Mutational analysis of a minibinder against an Amedibacillus dolichus helix-turn-helix transcriptional regulator

Target sequence: MENFGELIKQAIIEQNLTQREVADRIHVSPQTLSAYVNNRRSPSLQCFIDLVDLLGLQDSLFPPNIIEQLDLDRCNKEYYKMLKYEQKKVILVILRYFVQTNQKEAKASIKTN

Starting minibinder, 94 residues: SPLIEFGRLIFGFVLYMEMFPDDLDKEDLGSVIDQMLKIVEDHKDLFSDEYKEILEKMMEYLEEGDYDSLYEIAKELAKILVKDENYREAVRNQ

The two are predicted to dock like this:
């Protein structure tokens, strides 16, 4: 997993915030936030959740296998709507191939486990 | 939306356990499980009985100190939520 302190540091900079402003919004001292940014202390779970929400870090932090399906499904749906009919036919061939491949891999995994 | 708030809690819970496995605190994790239980109890029209059942198992694993099982079942709950049509609708309307 990536360095959380560096992720929040970069997000604060990108949003034109100061560490003091962020600390005030999540109700910790600037010294406590500095400790998180520098990996000297780990946040509590609640503080972690609040930071992720405040800084919009969901896309950066959530593993693809937990949230990617929801985000990818929405993006794929929106892009698919913009395709021409002939392009949609090509996408169907690709989707069918991958679905069949996944089904074969799932069956193989069950047999070896 | 209670579904969106629930997602914020469960996804954060799972990700936190991945990122800070050596810093897990029973009171801290238990408080967040209790928050999720309250959301489910307050909005039974939106959450199937399975949500409460899994959250209760999560609390049992936490009390036992079985953090490996807690992590695996929390991931299962996150996957259930992502596939829940009520949740998907809530995200689309956000």
């Amino acid at each position: 997993m990536e360095n959380f302190g560096e992720l929040i540091k970069q997000a604060i900079i990108e949003q034109n915030l100061t560490q003091r402003e962020v600390a005030d919004r999540i109700h910790v001292s600037p010294q406590t936030l500095s400790a998180y940014v520098n990996n000297r202390r780990s946040p509590s779970l609640q503080c972690f959740i609040d930071l992720v929400d405040l800084l919009g870090l969901q896309d950066s932090l959530f593993p693809p296998n937990i949230i990617e399906q929801l985000d990818l499904d929405r993006c794929n749906k929106e892009y698919y709507k913009m395709l021409k009919y002939e392009q949609k036919k090509v996408i169907l061939v690709i989707l069918r191939y991958f679905v069949q491949t996944n089904q074969k891999e799932a069956k193989a995994s069950i047999k070896t486990n | 939306s209670p579904l969106i708030e629930f997602g914020r809690l469960i996804f954060g819970f799972v990700l936190y356990m991945e990122m800070f496995p050596d810093d897990l605190d029973k009171e801290d994790l238990g408080s967040v499980i209790d928050q999720m239980l309250k959301i489910v109890e307050d909005h039974k029209d939106l959450f199937s009985d399975e949500y409460k059942e899994i959250l209760e198992k999560m609390m049992e694993y936490l009390e036992e100190g079985d953090y490996d099982s807690l992590y695996e079942i929390a991931k299962e709950l996150a996957k259930i939520l992502v596939k829940d049509e009520n949740y998907r609708e809530a995200v689309r309307n956000q």

The site on this regulator is a largely helical, hydrophobic surface formed by Phe4, Leu45, Phe48, Ile49, Leu61, Phe62 and Ile66. It is bordered by the target's Ser42–Pro43–Ser44 loop and its polar Gln46, Asp50 and Asp53. The starting binder lays helix 1 across this surface, while the following loop and helix 2 meet the region around target Ser42 and Leu45.

All structures and binding outcomes here are computational predictions, and none comes from an assay. Each mutant is built on and compared with the baseline, the best binder design so far.

(1) G12M and V32L replace binder Gly12, which only grazes the hydrophobic surface, and Val32, which rests on target Leu45 and Ile49. The result is a loss of predicted affinity. Met12 reaches target Ile49 and Val52, but Leu32 keeps only Leu45, and binder Arg8, Leu9 and Phe13 lose their contacts. The added bulk may hold the helices away from the site.

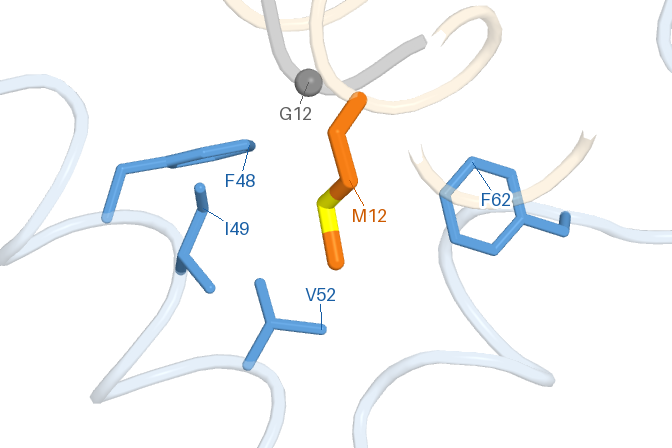
G12M beside target Phe48, Ile49, Val52 and Phe62, with the old side chain gray, the new one orange and target residues blue. Throughout, dashed lines are the polar contacts of just the one model drawn; the text follows the consensus of the predictions, so the two can differ.

(2) R8N shortens binder Arg8, which lies against target Asp53, and K83E reverses a charge outside the interface. This mutant is predicted to bind about as well as the baseline and is not retained. Asn8 hydrogen-bonds to target Asp53 and Gln58, plausibly trading one polar contact for others of similar worth.

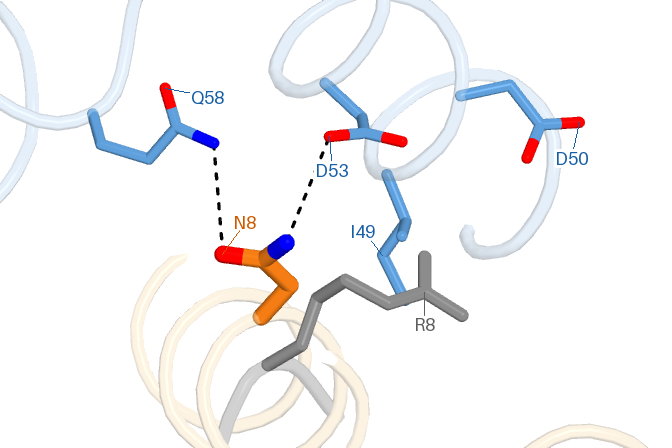
R8N with target Ile49, Asp50, Asp53 and Gln58.

(3) Y16H and D28T accompany E18Q and V91L, at positions with little or no contact. Binder Tyr16 hydrogen-bonds to the backbone of target Pro43 and covers Pro43, Ser44, Leu45 and Phe48; binder Asp28 touches target Ser44 and Leu45 and bonds to the latter's backbone. Our model suggests that the set hinders recognition. His16 still makes backbone hydrogen bonds but no longer packs against target Pro43, and Thr28 merely touches Leu45. A looser hold on this loop may be responsible.

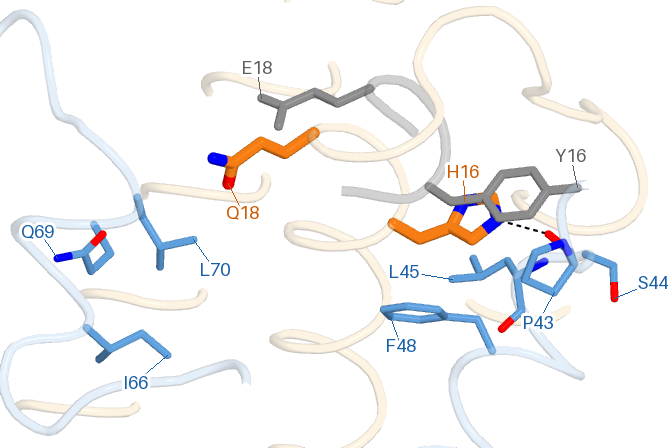
Y16H and E18Q with target Pro43, Leu45, Phe48 and Ile66.

(4) R8P removes the binder arginine beside target Asp53, and A78Y enlarges a helix 4 residue that skims target Ile66. Checked in silico, the pair looks neutral, and the baseline stands. In a shifted pose, Pro8 only brushes target Ile49, while Tyr78 meets target Leu70. The new packing may offset what is lost.

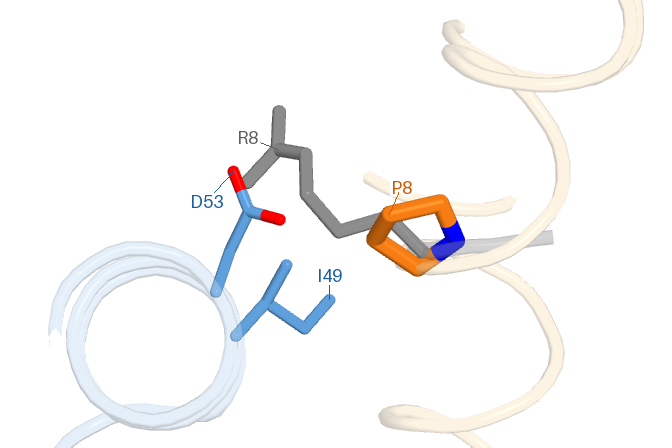
R8P near target Ile49 and Asp53, with the old binder overlaid on the new pose.

(5) R8W and L29I alter the binder's contacts with target Asp53 and Leu45, respectively. Predicted affinity falls. Ile29 keeps its partner, whereas Trp8 lies against target Gln58 and Phe62, and the binder shifts. Backbone hydrogen bonds are gained elsewhere, so the contacts do not readily explain the loss.

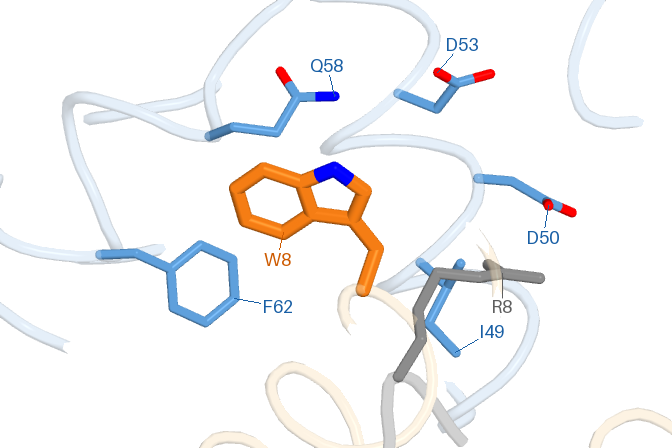
R8W with target Asp53, Gln58 and Phe62.

(6) L15F enlarges binder Leu15, seated among target Phe48, Leu61 and Phe62, while D28T replaces the aspartate bonded to target Leu45. The mutant is expected to be a worse binder than the baseline. Phe15 keeps the same partners, but Thr28 lacks the backbone hydrogen bond and binder Leu29 leaves target Leu45, which suggests weaker anchoring of helix 2.

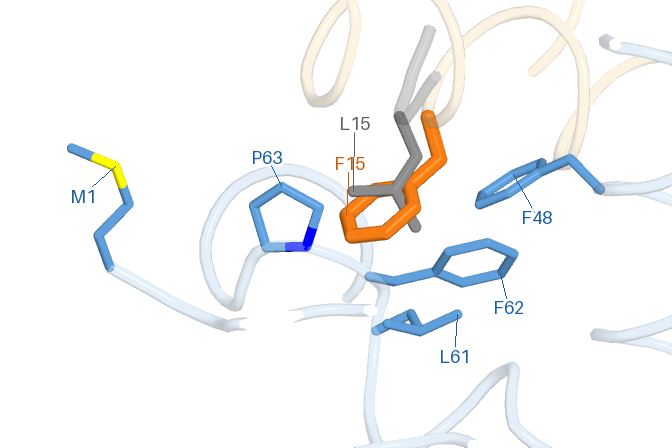
L15F with target Phe48, Leu61 and Phe62.

(7) F11L changes binder Phe11, which covers target Phe62 and Ile66, and Y87F changes a residue with no stable contact. Modelling suggests that the pair impairs recognition. Leu11 touches the same residues, although the pose moves. An aromatic ring may fill this patch better than a smaller aliphatic group.

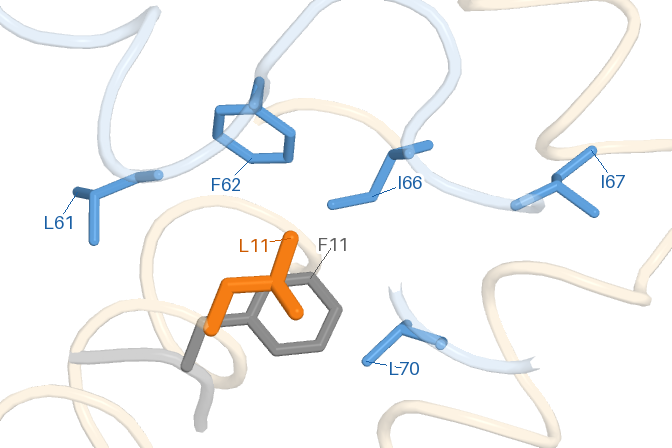
F11L with target Phe62, Ile66 and Leu70.

(8) F20L replaces the binder loop residue lying on target Phe4, Ser42, Pro43 and Phe48, and V32I extends the valine on target Leu45 and Ile49. In silico, this looks like a step down. Ile32 keeps both partners, but Leu20 misses target Phe4, and binder Leu9 and Asp28 lose target Ile49 and Leu45, respectively. Either shorter reach at position 20 or crowding at 32 could be the cause.

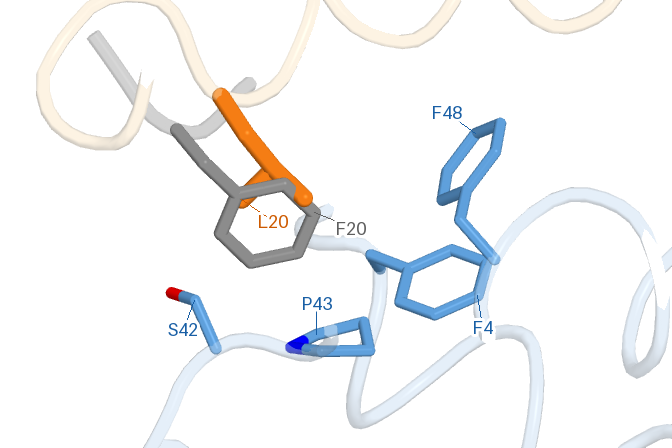
F20L with target Phe4, Ser42, Pro43 and Phe48.

(9) Y16F removes the hydroxyl from the tyrosine bonded to target Pro43. M19N, L29E and V32H put polar groups where binder Met19 touches target Phe4 and Phe48, and where binder Leu29 and Val32 flank target Leu45. Computed affinity declines. Phe16 loses the hydrogen bond and Asn19 leaves both aromatic rings. New bonds from Asn19 to target Met1 and from His32 to target Gln46 apparently cannot compensate.

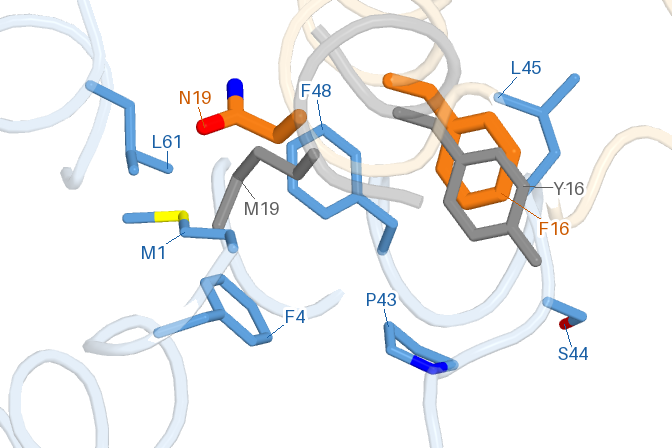
Y16F and M19N with target Met1, Phe4, Pro43 and Phe48.

(10) F11I and V32A shrink binder side chains on target Phe62 and Ile66, and Leu45 and Ile49, respectively; D23N and D28S change those hydrogen-bonded to target Ser42 and Leu45. The mutant is predicted to bind less well than the baseline. Both hydrogen bonds survive, but Ile11 and Ala32 scarcely reach the target, and binder Arg8, Leu9 and Leu29 lose contacts. Reduced hydrophobic packing is the likely cost.

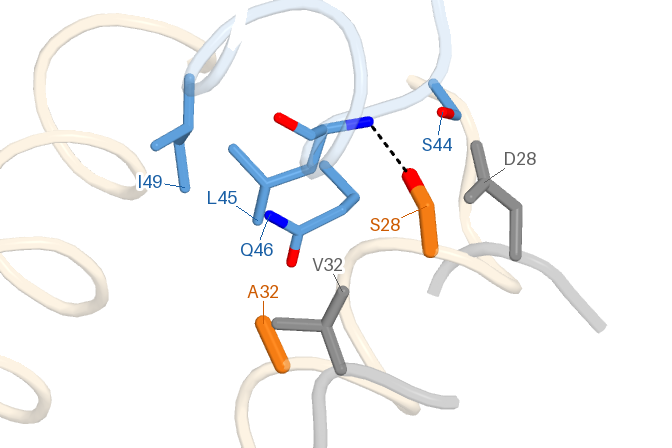
D28S and V32A with target Ser44, Leu45, Gln46 and Ile49.

(11) F20R places a charge where binder Phe20 meets target Phe4, Phe48 and the loop, and D28I makes the hydrogen-bond partner of target Leu45 nonpolar. Our model suggests that these mutations weaken recognition. The pose shifts, Arg20 keeps only a hydrogen bond to target Ser42, and Ile28 touches Leu45 without bonding to it. Each side chain seems mismatched to its surroundings.

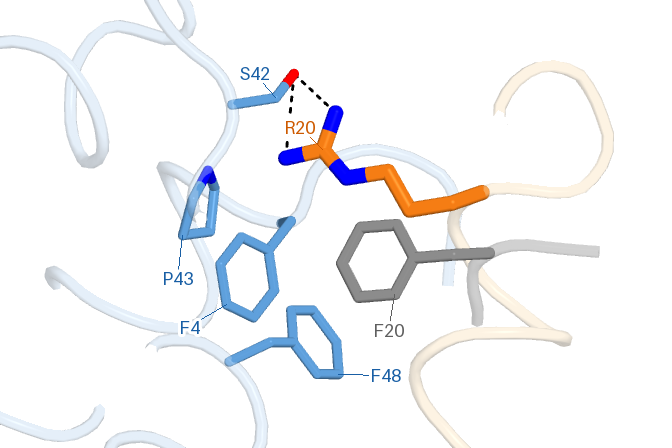
F20R with target Phe4, Ser42, Pro43 and Phe48.

(12) L15P puts proline into helix 1, where binder Leu15 contacts target Phe48, Leu61 and Phe62, and K79E alters a residue off the interface. Checked in silico, this looks like an upgrade, and both mutations enter the baseline. Pro15 keeps the same partners and Glu79 makes no stable contact, so the contacts leave the gain unexplained. Proline usually strains a helix, but its compact ring may fit well here.

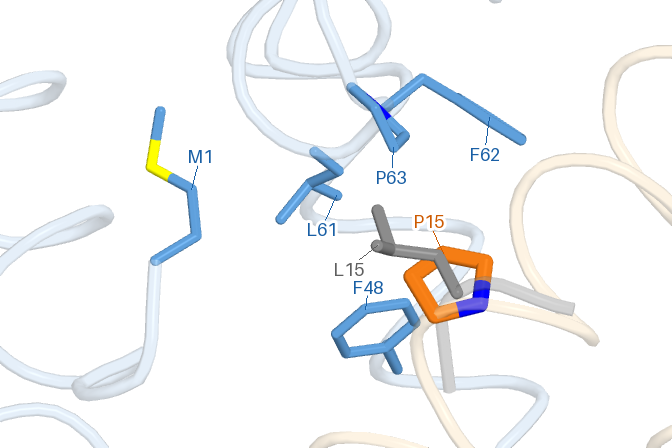
L15P with target Phe48, Leu61 and Phe62.

(13) L9D and F13Q introduce polar groups against target Ile49 and Leu45. M19I reshapes the binder residue on target Met1, Phe4 and Phe48, and V32L the one on Leu45 and Ile49. The loss of predicted affinity is large. Binder positions 9, 13 and 19 all disengage, and in the altered pose Leu32 meets target Val93, outside the original site. The cost of burying polar groups on a hydrophobic surface probably contributes.

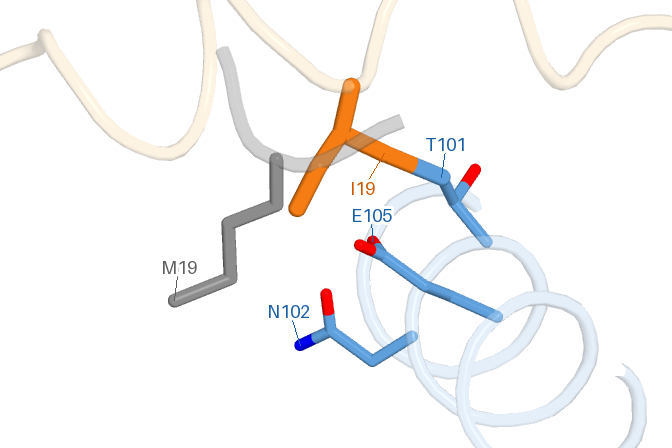
M19I with target Thr101, Asn102 and Glu105, the old binder overlaid on the new pose.

(14) D28N neutralises the binder aspartate at target Ser44 and Leu45, and L29Y enlarges its neighbour, also on Leu45. The mutant is modelled as roughly equal to the baseline in binding and is not kept. Both positions hold their contacts, including the backbone hydrogen bond, although binder Asp23 leaves target Ser42. Position 28 thus seems not to need a charge.

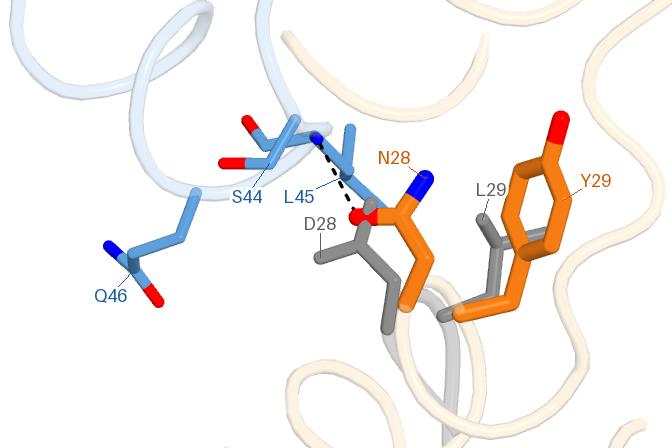
D28N and L29Y with target Ser44, Leu45 and Gln46.

(15) F11L trims binder Phe11, now on target Phe62 and Leu70, and D28R reverses the charge beside target Ser44 and Leu45. The model indicates poorer recognition. Leu11 retains its partners, but Arg28 touches only target Ser44, and binder Arg8 and Leu29 lose contacts. Arginine's side chain cannot accept a backbone hydrogen bond as aspartate can, which may explain part of the decline.

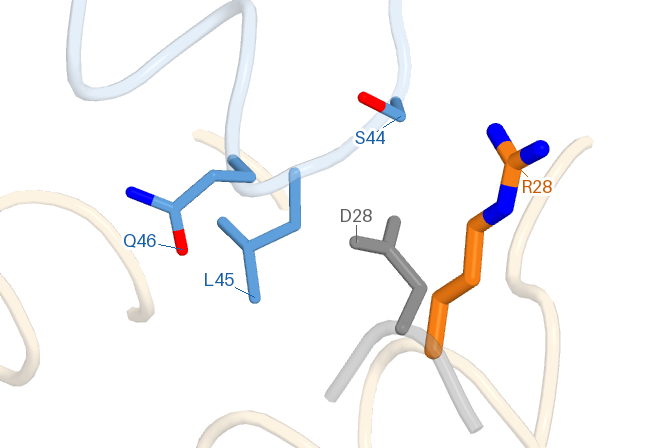
D28R with target Ser44, Leu45 and Gln46.

(16) G12N adds a side chain where binder Gly12 skims target Leu45, Phe48 and Ile49, and M19L replaces the methionine on target Met1, Phe4 and Phe48. In silico, binding looks improved, and both mutations are carried forward. Asn12 fits against target Phe48, Ile49, Val52 and Phe62, Leu19 preserves the methionine's contacts, and binder Phe11 gains target Ile66. Asparagine may fill space without displacing its neighbours, though the two mutations are not separated.

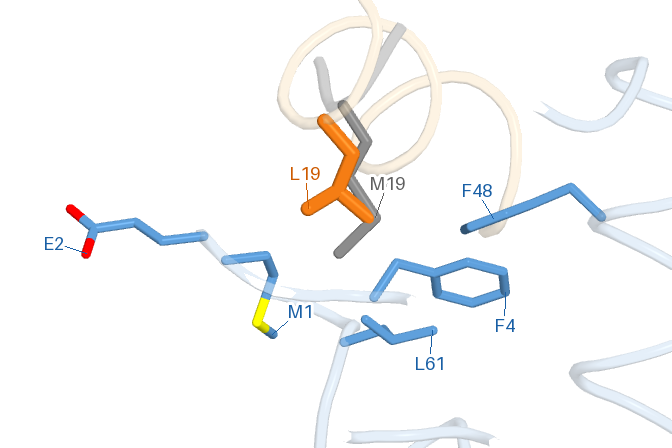
M19L with target Met1, Phe4 and Phe48.

(17) F13W enlarges the binder ring on target Leu45, R88Q replaces an arginine hydrogen-bonded to target Gln69, and K44P and L77F change binder residues without stable contacts. Predicted affinity rises, and all four join the baseline. Trp13 still lies on target Leu45, Gln88 hardly reaches Gln69, and the other two remain off the interface. The contacts offer no clear explanation, though broader coverage by tryptophan or a steadier fold is possible.

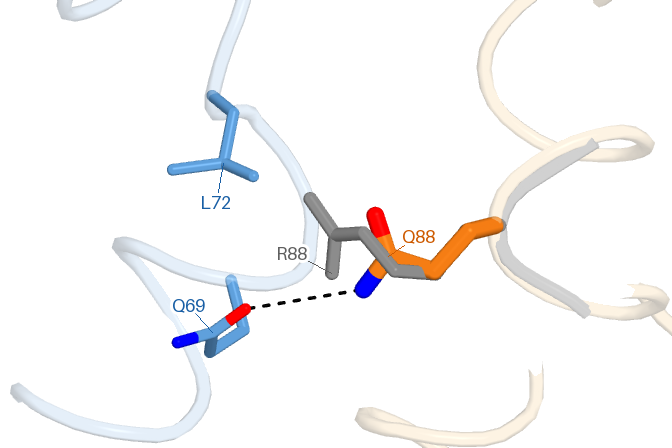
R88Q with target Gln69 and Leu72.

(18) R8E reverses the charge of binder Arg8, which now touches target Ile49 and Asp53 and forms a salt bridge with Asp50. F11V shrinks the residue spanning target Phe62, Ile66 and Leu70. The mutant is predicted to bind far worse than the baseline. Glu8 loses the bridge and sits near target Asp53, while Val11 falls short of Leu70. Charge repulsion probably compounds the reduced packing.

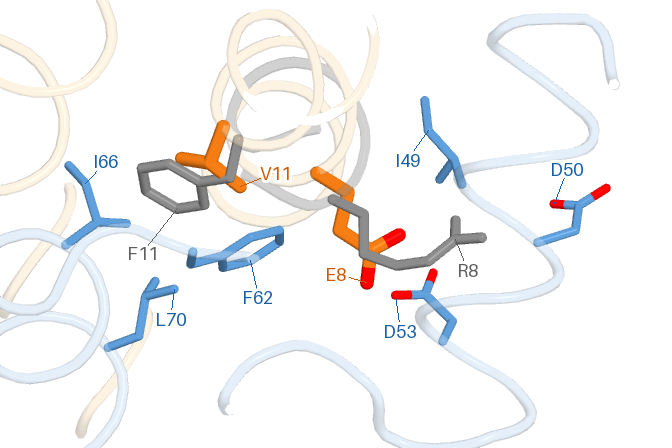
F11V and R8E with target Asp50, Asp53, Phe62 and Leu70.

(19) N12V replaces binder Asn12, on target Phe48, Ile49 and Phe62. Y16I replaces binder Tyr16, which covers target Ser44, Leu45 and Phe48 and bonds to the backbone of Pro43 and Leu45. Our model suggests that the pair severely hinders recognition. Val12 keeps its partners and adds target Val52, whereas Ile16 loses both hydrogen bonds and the Ser44 contact, making removal of the tyrosine the likelier cause.

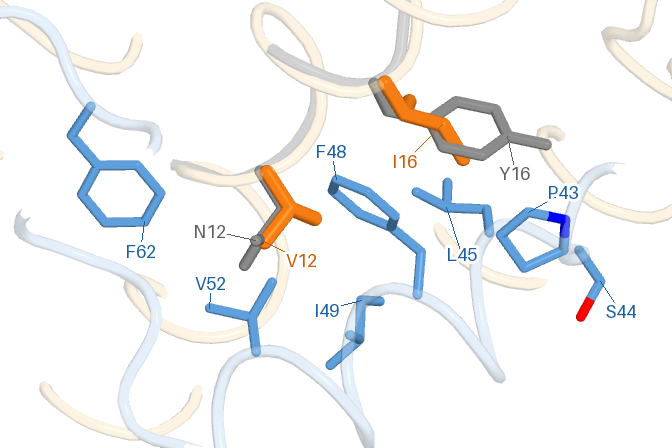
N12V and Y16I with target Pro43, Ser44, Leu45, Phe48 and Val52.

The best design overall is mutant 17, which carries G12N, F13W, L15P, M19L, K44P, L77F, K79E and R88Q. It is predicted to bind far better than the starting design, and its interface is modelled with confidence.

Final sequence: SPLIEFGRLIFNWVPYMELFPDDLDKEDLGSVIDQMLKIVEDHPDLFSDEYKEILEKMMEYLEEGDYDSLYEIAKEFAEILVKDENYQEAVRNQ

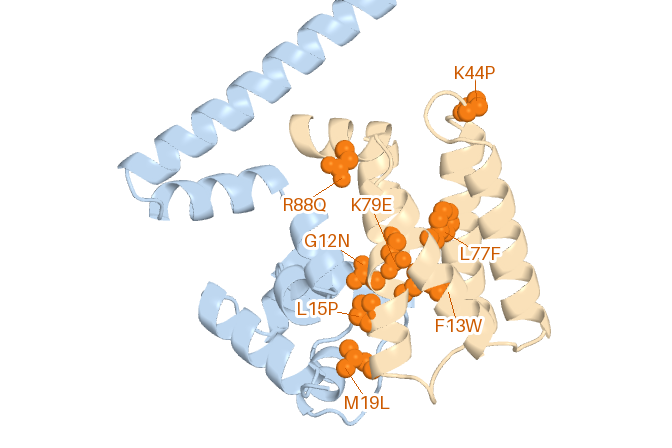
The final complex, with the target pale blue, the binder pale orange and side chains that differ from the start as orange spheres.

The predictions favor a binder whose helix 1 and following loop fit closely over the target's hydrophobic surface. Aromatic rings suit the two ends, with binder Phe11 on target Phe62, Ile66 and Leu70, and binder Phe20 on target Phe4 and Phe48. Between them, the modestly sized Asn12, Pro15 and Leu19 surround target Phe48, while binder Trp13, Leu29 and Val32 enclose target Leu45. Binder Val82 and Tyr87 add packing at target Leu70. Because the mutations always come in groups, each positional preference is an inference.

At the polar margins, the predictions favor tyrosine at binder position 16, which combines packing with hydrogen bonds to the target backbone, and aspartate or asparagine at 28 for the backbone of target Leu45. Binder Asp23 and Gln35 supply bonds to target Ser42 and Gln46. Arginine at binder position 8 complements target Asp50 and Asp53, although asparagine and proline appear tolerated in the starting background.

The changes to avoid are those that accompany weaker predicted binding: an acid at binder position 8, polar groups at 9, 13 or 19, smaller aliphatic residues at 11, replacement of Tyr16, Phe20 or Val32, and any side chain at 28 that gives up the backbone hydrogen bond.